# Editing a minibinder against ribosomal protein bL21

The target was the bacterial large ribosomal subunit protein bL21.

Target sequence: MTDKEKVKDAYAVVLTGGKQYMVKENDTVEVELLGAEAGEKIELDSVLALSDGKNLQVGNPVIKDAKVSCTVVDNIKGKKVINFKKKRRKGYKRKMGHRQNLTVLQVNSIK

Starting binder sequence: ETVIEVILEMMQENPPDNPELARRVYRLMKYMLKTEPSKENREFFEEFKEFLRENGYGFIIEEQ

Co-folded model of the target and the binder:
């Protein structure tokens, strides 16, 4: 049932806000705050790689003709789930429930 | 989990048939590691280098 999904799904790797994200058409992704307003259409032009599920196209480091079209769904302060794996001192984690600024994008298309 | 891990898995299932693709992926992973240096990314990058050596692309590592 799901074995084909790891090979057939098209995706792009984009760089935004100093981080890399794997995005797929019709997916929603949370990225570092972009300063765009909800409902605004944007294009991510720092596409590092494109895949059609079988062939991988890679930039140097950016594919200059590639763009990922997105619509801004919202700008949020996401809650950071505190991972107990990174427990140096438990007392400090009580204040670490603070939010980071994120932009929620709906991926429209990858070109 | 990480973008480097996903790309490595893709390359393992569909190995490149030319050095140009392999070289570009290597540069991409170096760039990704430089921008987001984590223990996980370093470990997967080392696995990718081993993959290159096993597939006859070890010379790419030594170009830099």

All structures and binding effects here were computed rather than measured, and could be mistaken.

## M10H

Binder M10, in helix 1, lay against target Y11 and S51. Introduced into the starting binder, M10H was a predicted improvement for binding, and this design became the reference for further edits.

H10 hydrogen-bonded to the backbone of target K54 and rested against K54, N55 and L56. Contacts were also gained and lost elsewhere. The imidazole ring probably suited this site because it could combine packing with a hydrogen bond to the exposed loop backbone.

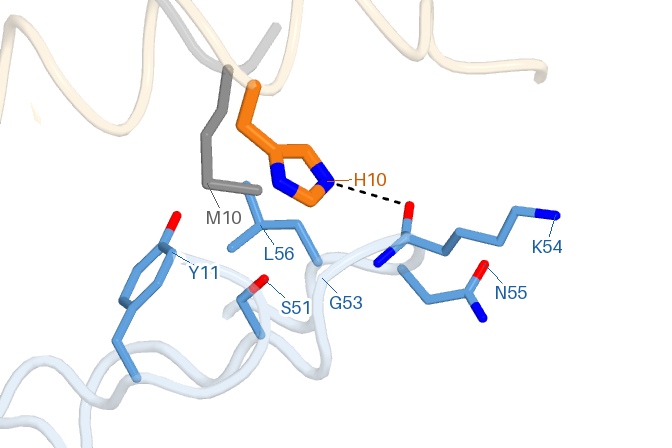
M10H, with the old side chain in gray, the new one in orange, and target residues including Y11, S51, K54 and L56 in blue. Only one of the repeated predictions is pictured each time, with dashes for its possible hydrogen bonds; some don't hold up in repeat predictions, and the text doesn't count them.

## E9F+N14H

Binder E9, in helix 1, formed a salt bridge with target K8, while N14, in the following loop, grazed target G53 and K54. In the predictions, E9F+N14H seemed to enhance affinity, and both edits were kept.

F9 leaned on target D3 and K4, H14 settled against target K54, and binder E1 gained a salt bridge to target K6. The added ring contacts may have outweighed the lost charge pair, though neither edit was tested alone.

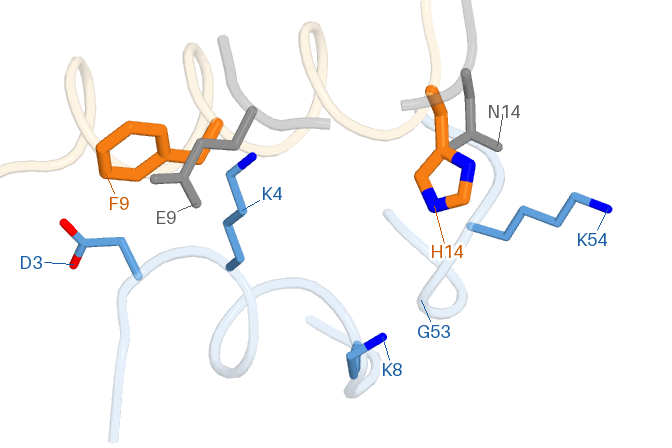
E9F+N14H beside target D3, K4, K8, G53 and K54.

## E1W+V6Y

The binder's N-terminal E1 paired with target K6 but also sat near the negative charge of target D3. Binder V6, in helix 1, touched target M22. Predicted affinity after E1W+V6Y was about unchanged, and the reference stayed as it was.

W1 lay against target D3, and Y6 reached both K6 and M22. Losing the salt bridge may have been offset by extra packing and less repulsion near D3.

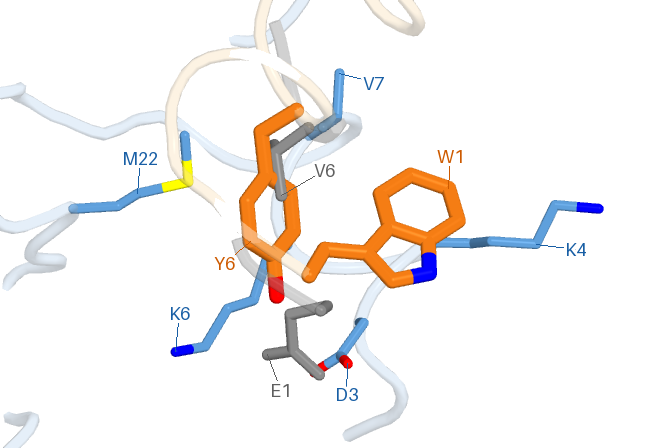
E1W+V6Y with target D3, K6 and M22.

## E1I+E5I+I7K

Binder E1 paired with target K6, and both it and helix 1 residue E5 lay near the acidic target D3. Binder I7 lightly touched target V13 and L56. The binder with E1I+E5I+I7K was predicted to underperform the reference by a wide margin and was dropped.

It could not be placed reliably on the target, so its contacts were unknown. One plausible cause was the charge of K7 facing a hydrophobic patch, but the other edits could have contributed.

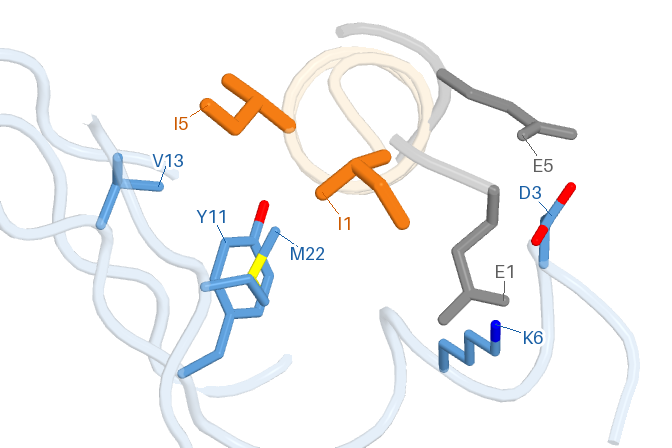
E1I and E5I, laid onto the earlier design's pose, near target D3, K6 and M22.

## V3P+E13L+R24Q

In binder helix 1, V3 touched target V13 and Y21, and E13 had no lasting partner. In helix 2, R24 lay against target V58 and hydrogen-bonded to its backbone. Introduced together, V3P+E13L+R24Q was a computed improvement for binding and gave the new reference.

P3 kept the valine's contacts and added target Q20. L13 brushed target K4 and V7, while Q24 lost the hydrogen bond and only grazed V58. Binder V6, I7 and V25 gained contacts with target Y11, V13 and V58, respectively. Proline is often tolerated at the start of a helix, and the edits together may have seated the hydrophobic face more closely.

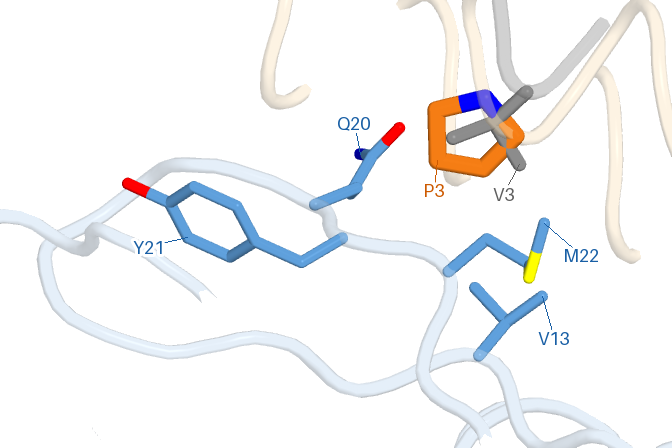
V3P with target V13, Q20, Y21 and M22.

## Y31L+M32R

In binder helix 2, Y31 nestled against target L15, L48 and P61, while M32 touched target Q20 and made a backbone hydrogen bond to it. Y31L+M32R seemed to diminish predicted affinity severely and was discarded.

No dependable bound arrangement emerged. Shrinking the aromatic residue and placing a charge beside it probably disrupted a largely hydrophobic contact, although the two effects were not separated.

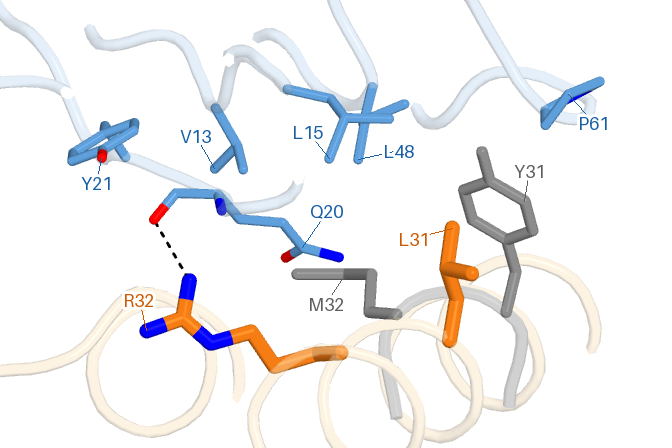
Y31L+M32R with target L15, Q20, L48 and P61.

## F9L

Binder F9 rested against target D3. Modelled affinity for the target after F9L was essentially unchanged, so the reference kept phenylalanine.

L9 touched target D3 and V7. An aliphatic side chain apparently served as well here as an aromatic ring.

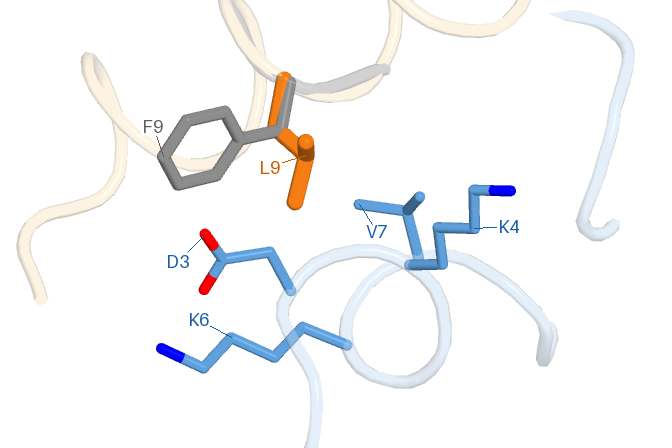
F9L beside target D3, K4, K6 and V7.

## E1H+F9L+Y31L

Binder E1 paired with target K6, F9 touched target D3, and Y31 met target L15, L48 and P61. The binder with E1H+F9L+Y31L underperformed the reference in the predictions and was not kept.

H1 hydrogen-bonded to target D3 and still touched K6, and L9 stayed on D3. L31 retained only P61, and binder M32 lost its backbone hydrogen bond to target Q20. Since F9L alone had been neutral, the shorter reach of L31 was a likely cause, though E1H could not be excluded.

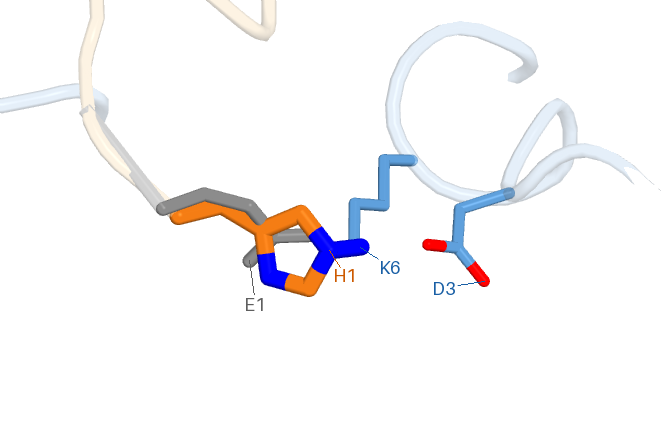
E1H with target D3 and K6.

## F9K+H10M+H14Q

Binder F9 touched target D3, and H14 touched target K54. Binder H10 lay among target V7, K54 and L56, hydrogen-bonding to Y11 and the K54 backbone. In this binder, F9K+H10M+H14Q was a large setback for predicted binding, and the reference stood.

K9 found no consistent partner, M10 touched only target Y11, and Q14 scarcely reached K54. The salt bridge from binder E1 also disappeared. Given the earlier gain from M10H alone, losing the histidine probably explained part of the decline.

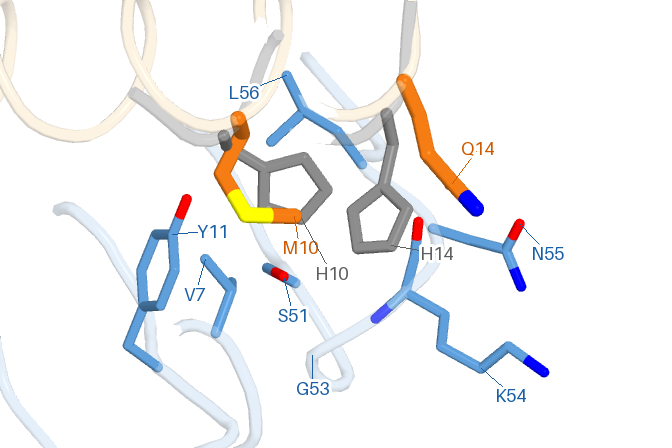
H10M and H14Q with target V7, Y11, K54 and L56.

## V6M+L13K

Binder V6 sat against target Y11 and M22, and L13 skimmed target K4 and V7. V6M+L13K seemed to diminish computed affinity, and neither edit was carried forward.

M6 kept M22 but lost Y11, K13 made no lasting contact, and binder E1 parted from target K6. Methionine may have fitted less snugly, or the new lysine may have been repelled by target K4.

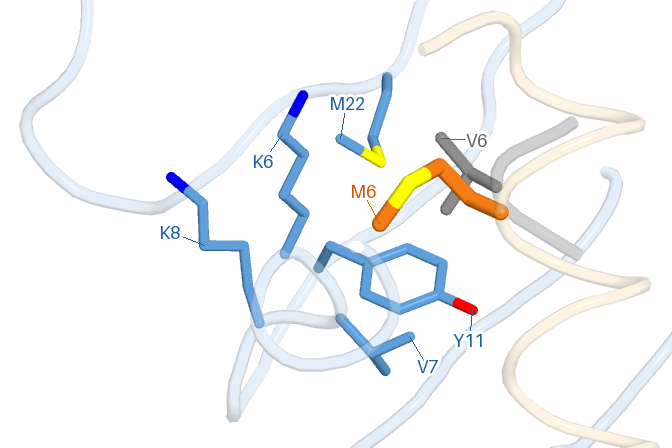
V6M with target K6, V7, Y11 and M22.

## I7V+R27Y+M32S

Binder I7 touched target V13. In helix 2, R27 hydrogen-bonded to target N60, and M32 met target Q20 through packing and a backbone hydrogen bond. Predicted affinity after I7V+R27Y+M32S was greatly reduced, and the design was set aside.

V7 only grazed target Y11, V13 and L56, Y27 had no stable partner, and S32 hydrogen-bonded to Q20 without packing against it. Thinner contact along both helices was the likely reason.

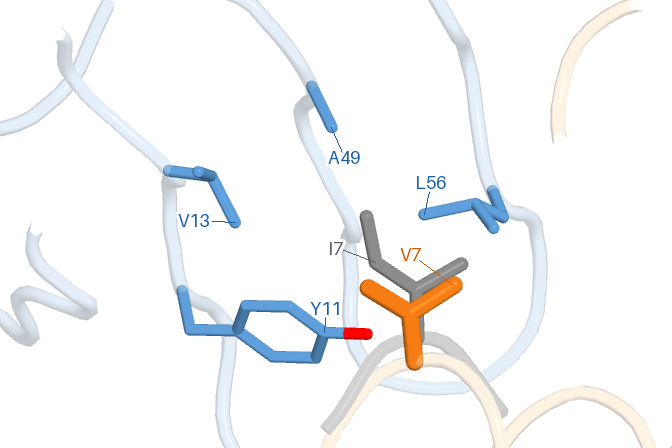
I7V with target Y11, V13, A49 and L56.

## T2N

Binder T2, in the loop before helix 1, had no persistent contact with the target. The binder with T2N was predicted to outbind the reference and replaced it.

N2 likewise stayed clear of the target. Farther away, binder E36 gained a hydrogen bond to target Q20, while T35 exchanged its own for a packing contact. Asparagine can cap a helix, but so can threonine, and the contacts did not clearly explain the gain.

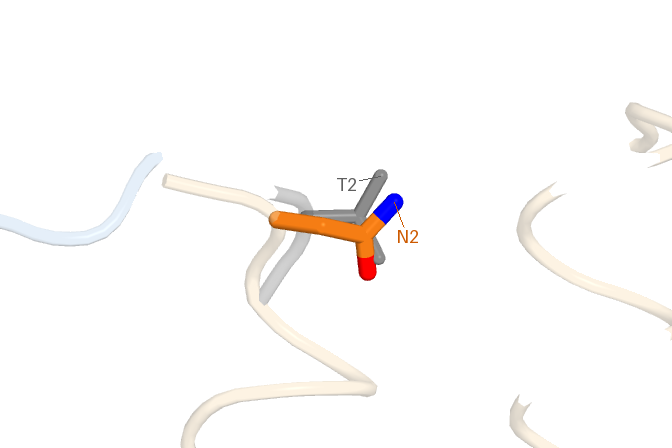
T2N, with no target residue close enough to be drawn.

## H10L+V25L+L28M

Binder H10 hydrogen-bonded to target Y11 and the K54 backbone. In helix 2, V25 touched target V58, and L28 lay against target L48, V58 and P61. Introduced into the reference, H10L+V25L+L28M was a major setback for modelled binding and was rejected.

The binder's position on the target became uncertain. Leucine's side chain could not have supplied the histidine's hydrogen bonds, and the longer helix 2 residues may also have fitted poorly around V58.

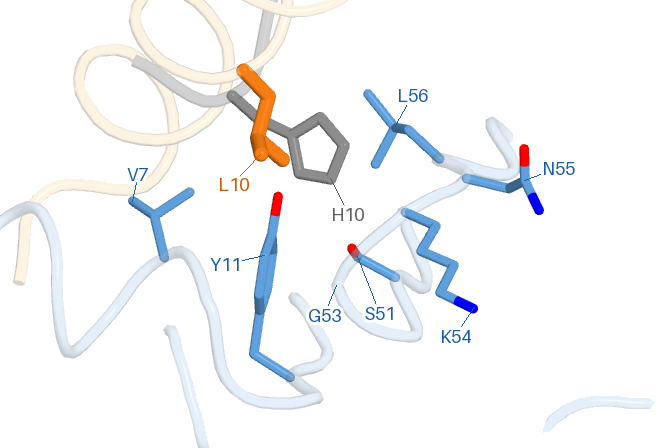
H10L with target Y11, S51, K54 and L56.

## E5H+H10W

Binder E5 sat near the like-charged target D3, while H10 touched target V7, K54 and L56 and hydrogen-bonded to Y11 and the K54 backbone. E5H+H10W seemed to lower predicted affinity, leaving the reference in place.

H5 had no regular partner. W10 lay against target K54, N55 and L56 without hydrogen bonds, and binder H14 lost its contact with K54. A larger ring apparently could not replace the histidine's polar interactions, though E5H may have shared responsibility.

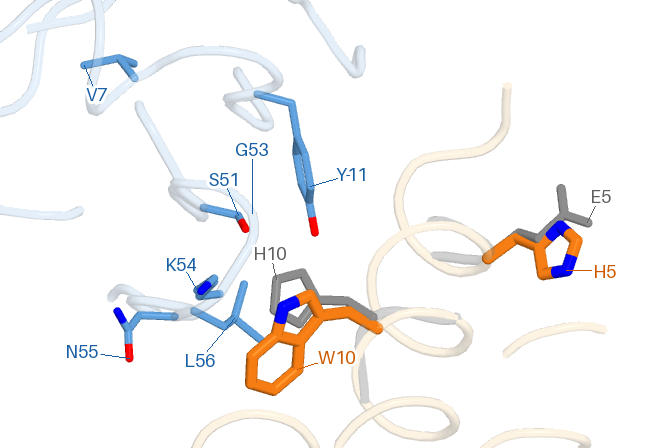
E5H+H10W with target Y11, K54, N55 and L56.

## E1S+F9L+E43R

Binder E1 formed a salt bridge with target K6, F9 touched target D3 and K4, and E43, in helix 3, made no sustained target contact. Computed affinity after E1S+F9L+E43R was improved, and all three edits were kept.

S1 only brushed target K6 and M22, L9 touched D3, and R43 remained off the interface. These contacts did not account for the gain, but suggested that the salt bridge was dispensable. A change in overall charge or in the binder's own fold may have helped.

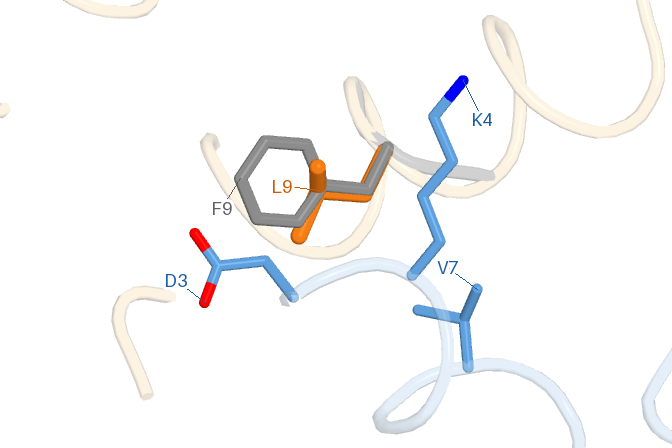
F9L with target D3, K4 and V7.

## H10M+Q24V+R27L

Binder H10 hydrogen-bonded to target Y11, S51 and the K54 backbone. In helix 2, Q24 grazed target V58 and R27 rested on target N60. The binder with H10M+Q24V+R27L was predicted to fall far short of the reference and was not kept.

It adopted a different pose, with M10 on target L15 and G18, V24 on Y11 and V13, and L27 on L56. Replacing polar residues with hydrophobic ones may have removed the interactions that specified the original orientation.

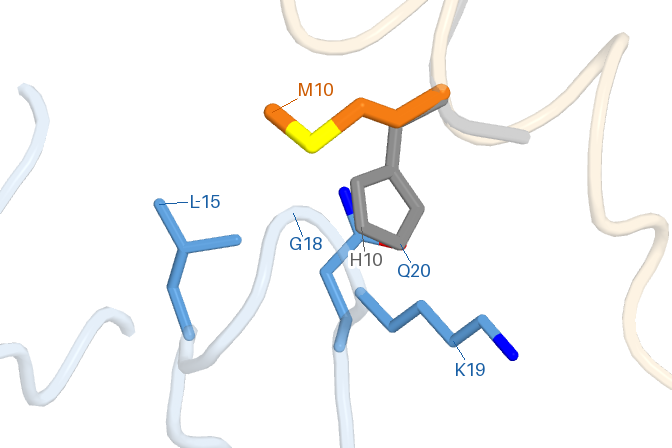
H10M, with the old binder laid onto the new pose, near target L15, G18, K19 and Q20.

## E1S+T2N+V3P+E9L+M10H+E13L+N14H+R24Q+E43R

The best design was the reference reached with E1S+F9L+E43R, carrying all the retained edits. It was predicted to bind far better than the starting binder, and its interface was modelled with confidence.

Final binder sequence: SNPIEVILLHMQLHPPDNPELARQVYRLMKYMLKTEPSKENRRFFEEFKEFLRENGYGFIIEEQ

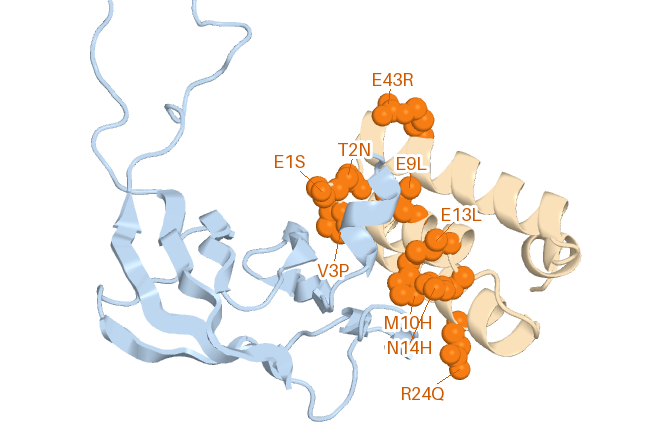
The final complex, with the target in pale blue, the binder in pale orange, and side chains that differ from the start as orange spheres.

The predictions most clearly favored histidine at binder position 10, where it hydrogen-bonded to target Y11, S51 and the K54 backbone while touching V7 and L56. It helped as a single edit, and every design that replaced it fared worse, although each carried other edits too.

Around it, the favored helix 1 face was nonpolar: P3 on target V13, Q20 and Y21, V6 on target V7, Y11 and M22, and I7 on target V13. Position 9 accepted leucine or phenylalanine, while L13 and H14 met target K4 and K54. In helix 2, the predictions favored hydrophobic V25, L28 and M32 and aromatic Y31 over the target surface formed by L15, L48, V58 and P61. Polar residues lined the edge, with binder R27 at target N60, and T35 and E36 at target Q20.

The changes to avoid, inferred from combined edits, were a charge at binder position 7 or 32, smaller side chains at 7, 31 or 32, and lysine at 9 or 13. Overall, the predictions favored close hydrophobic contact and the hydrogen bonds of H10 over salt bridges to the target's N-terminal helix.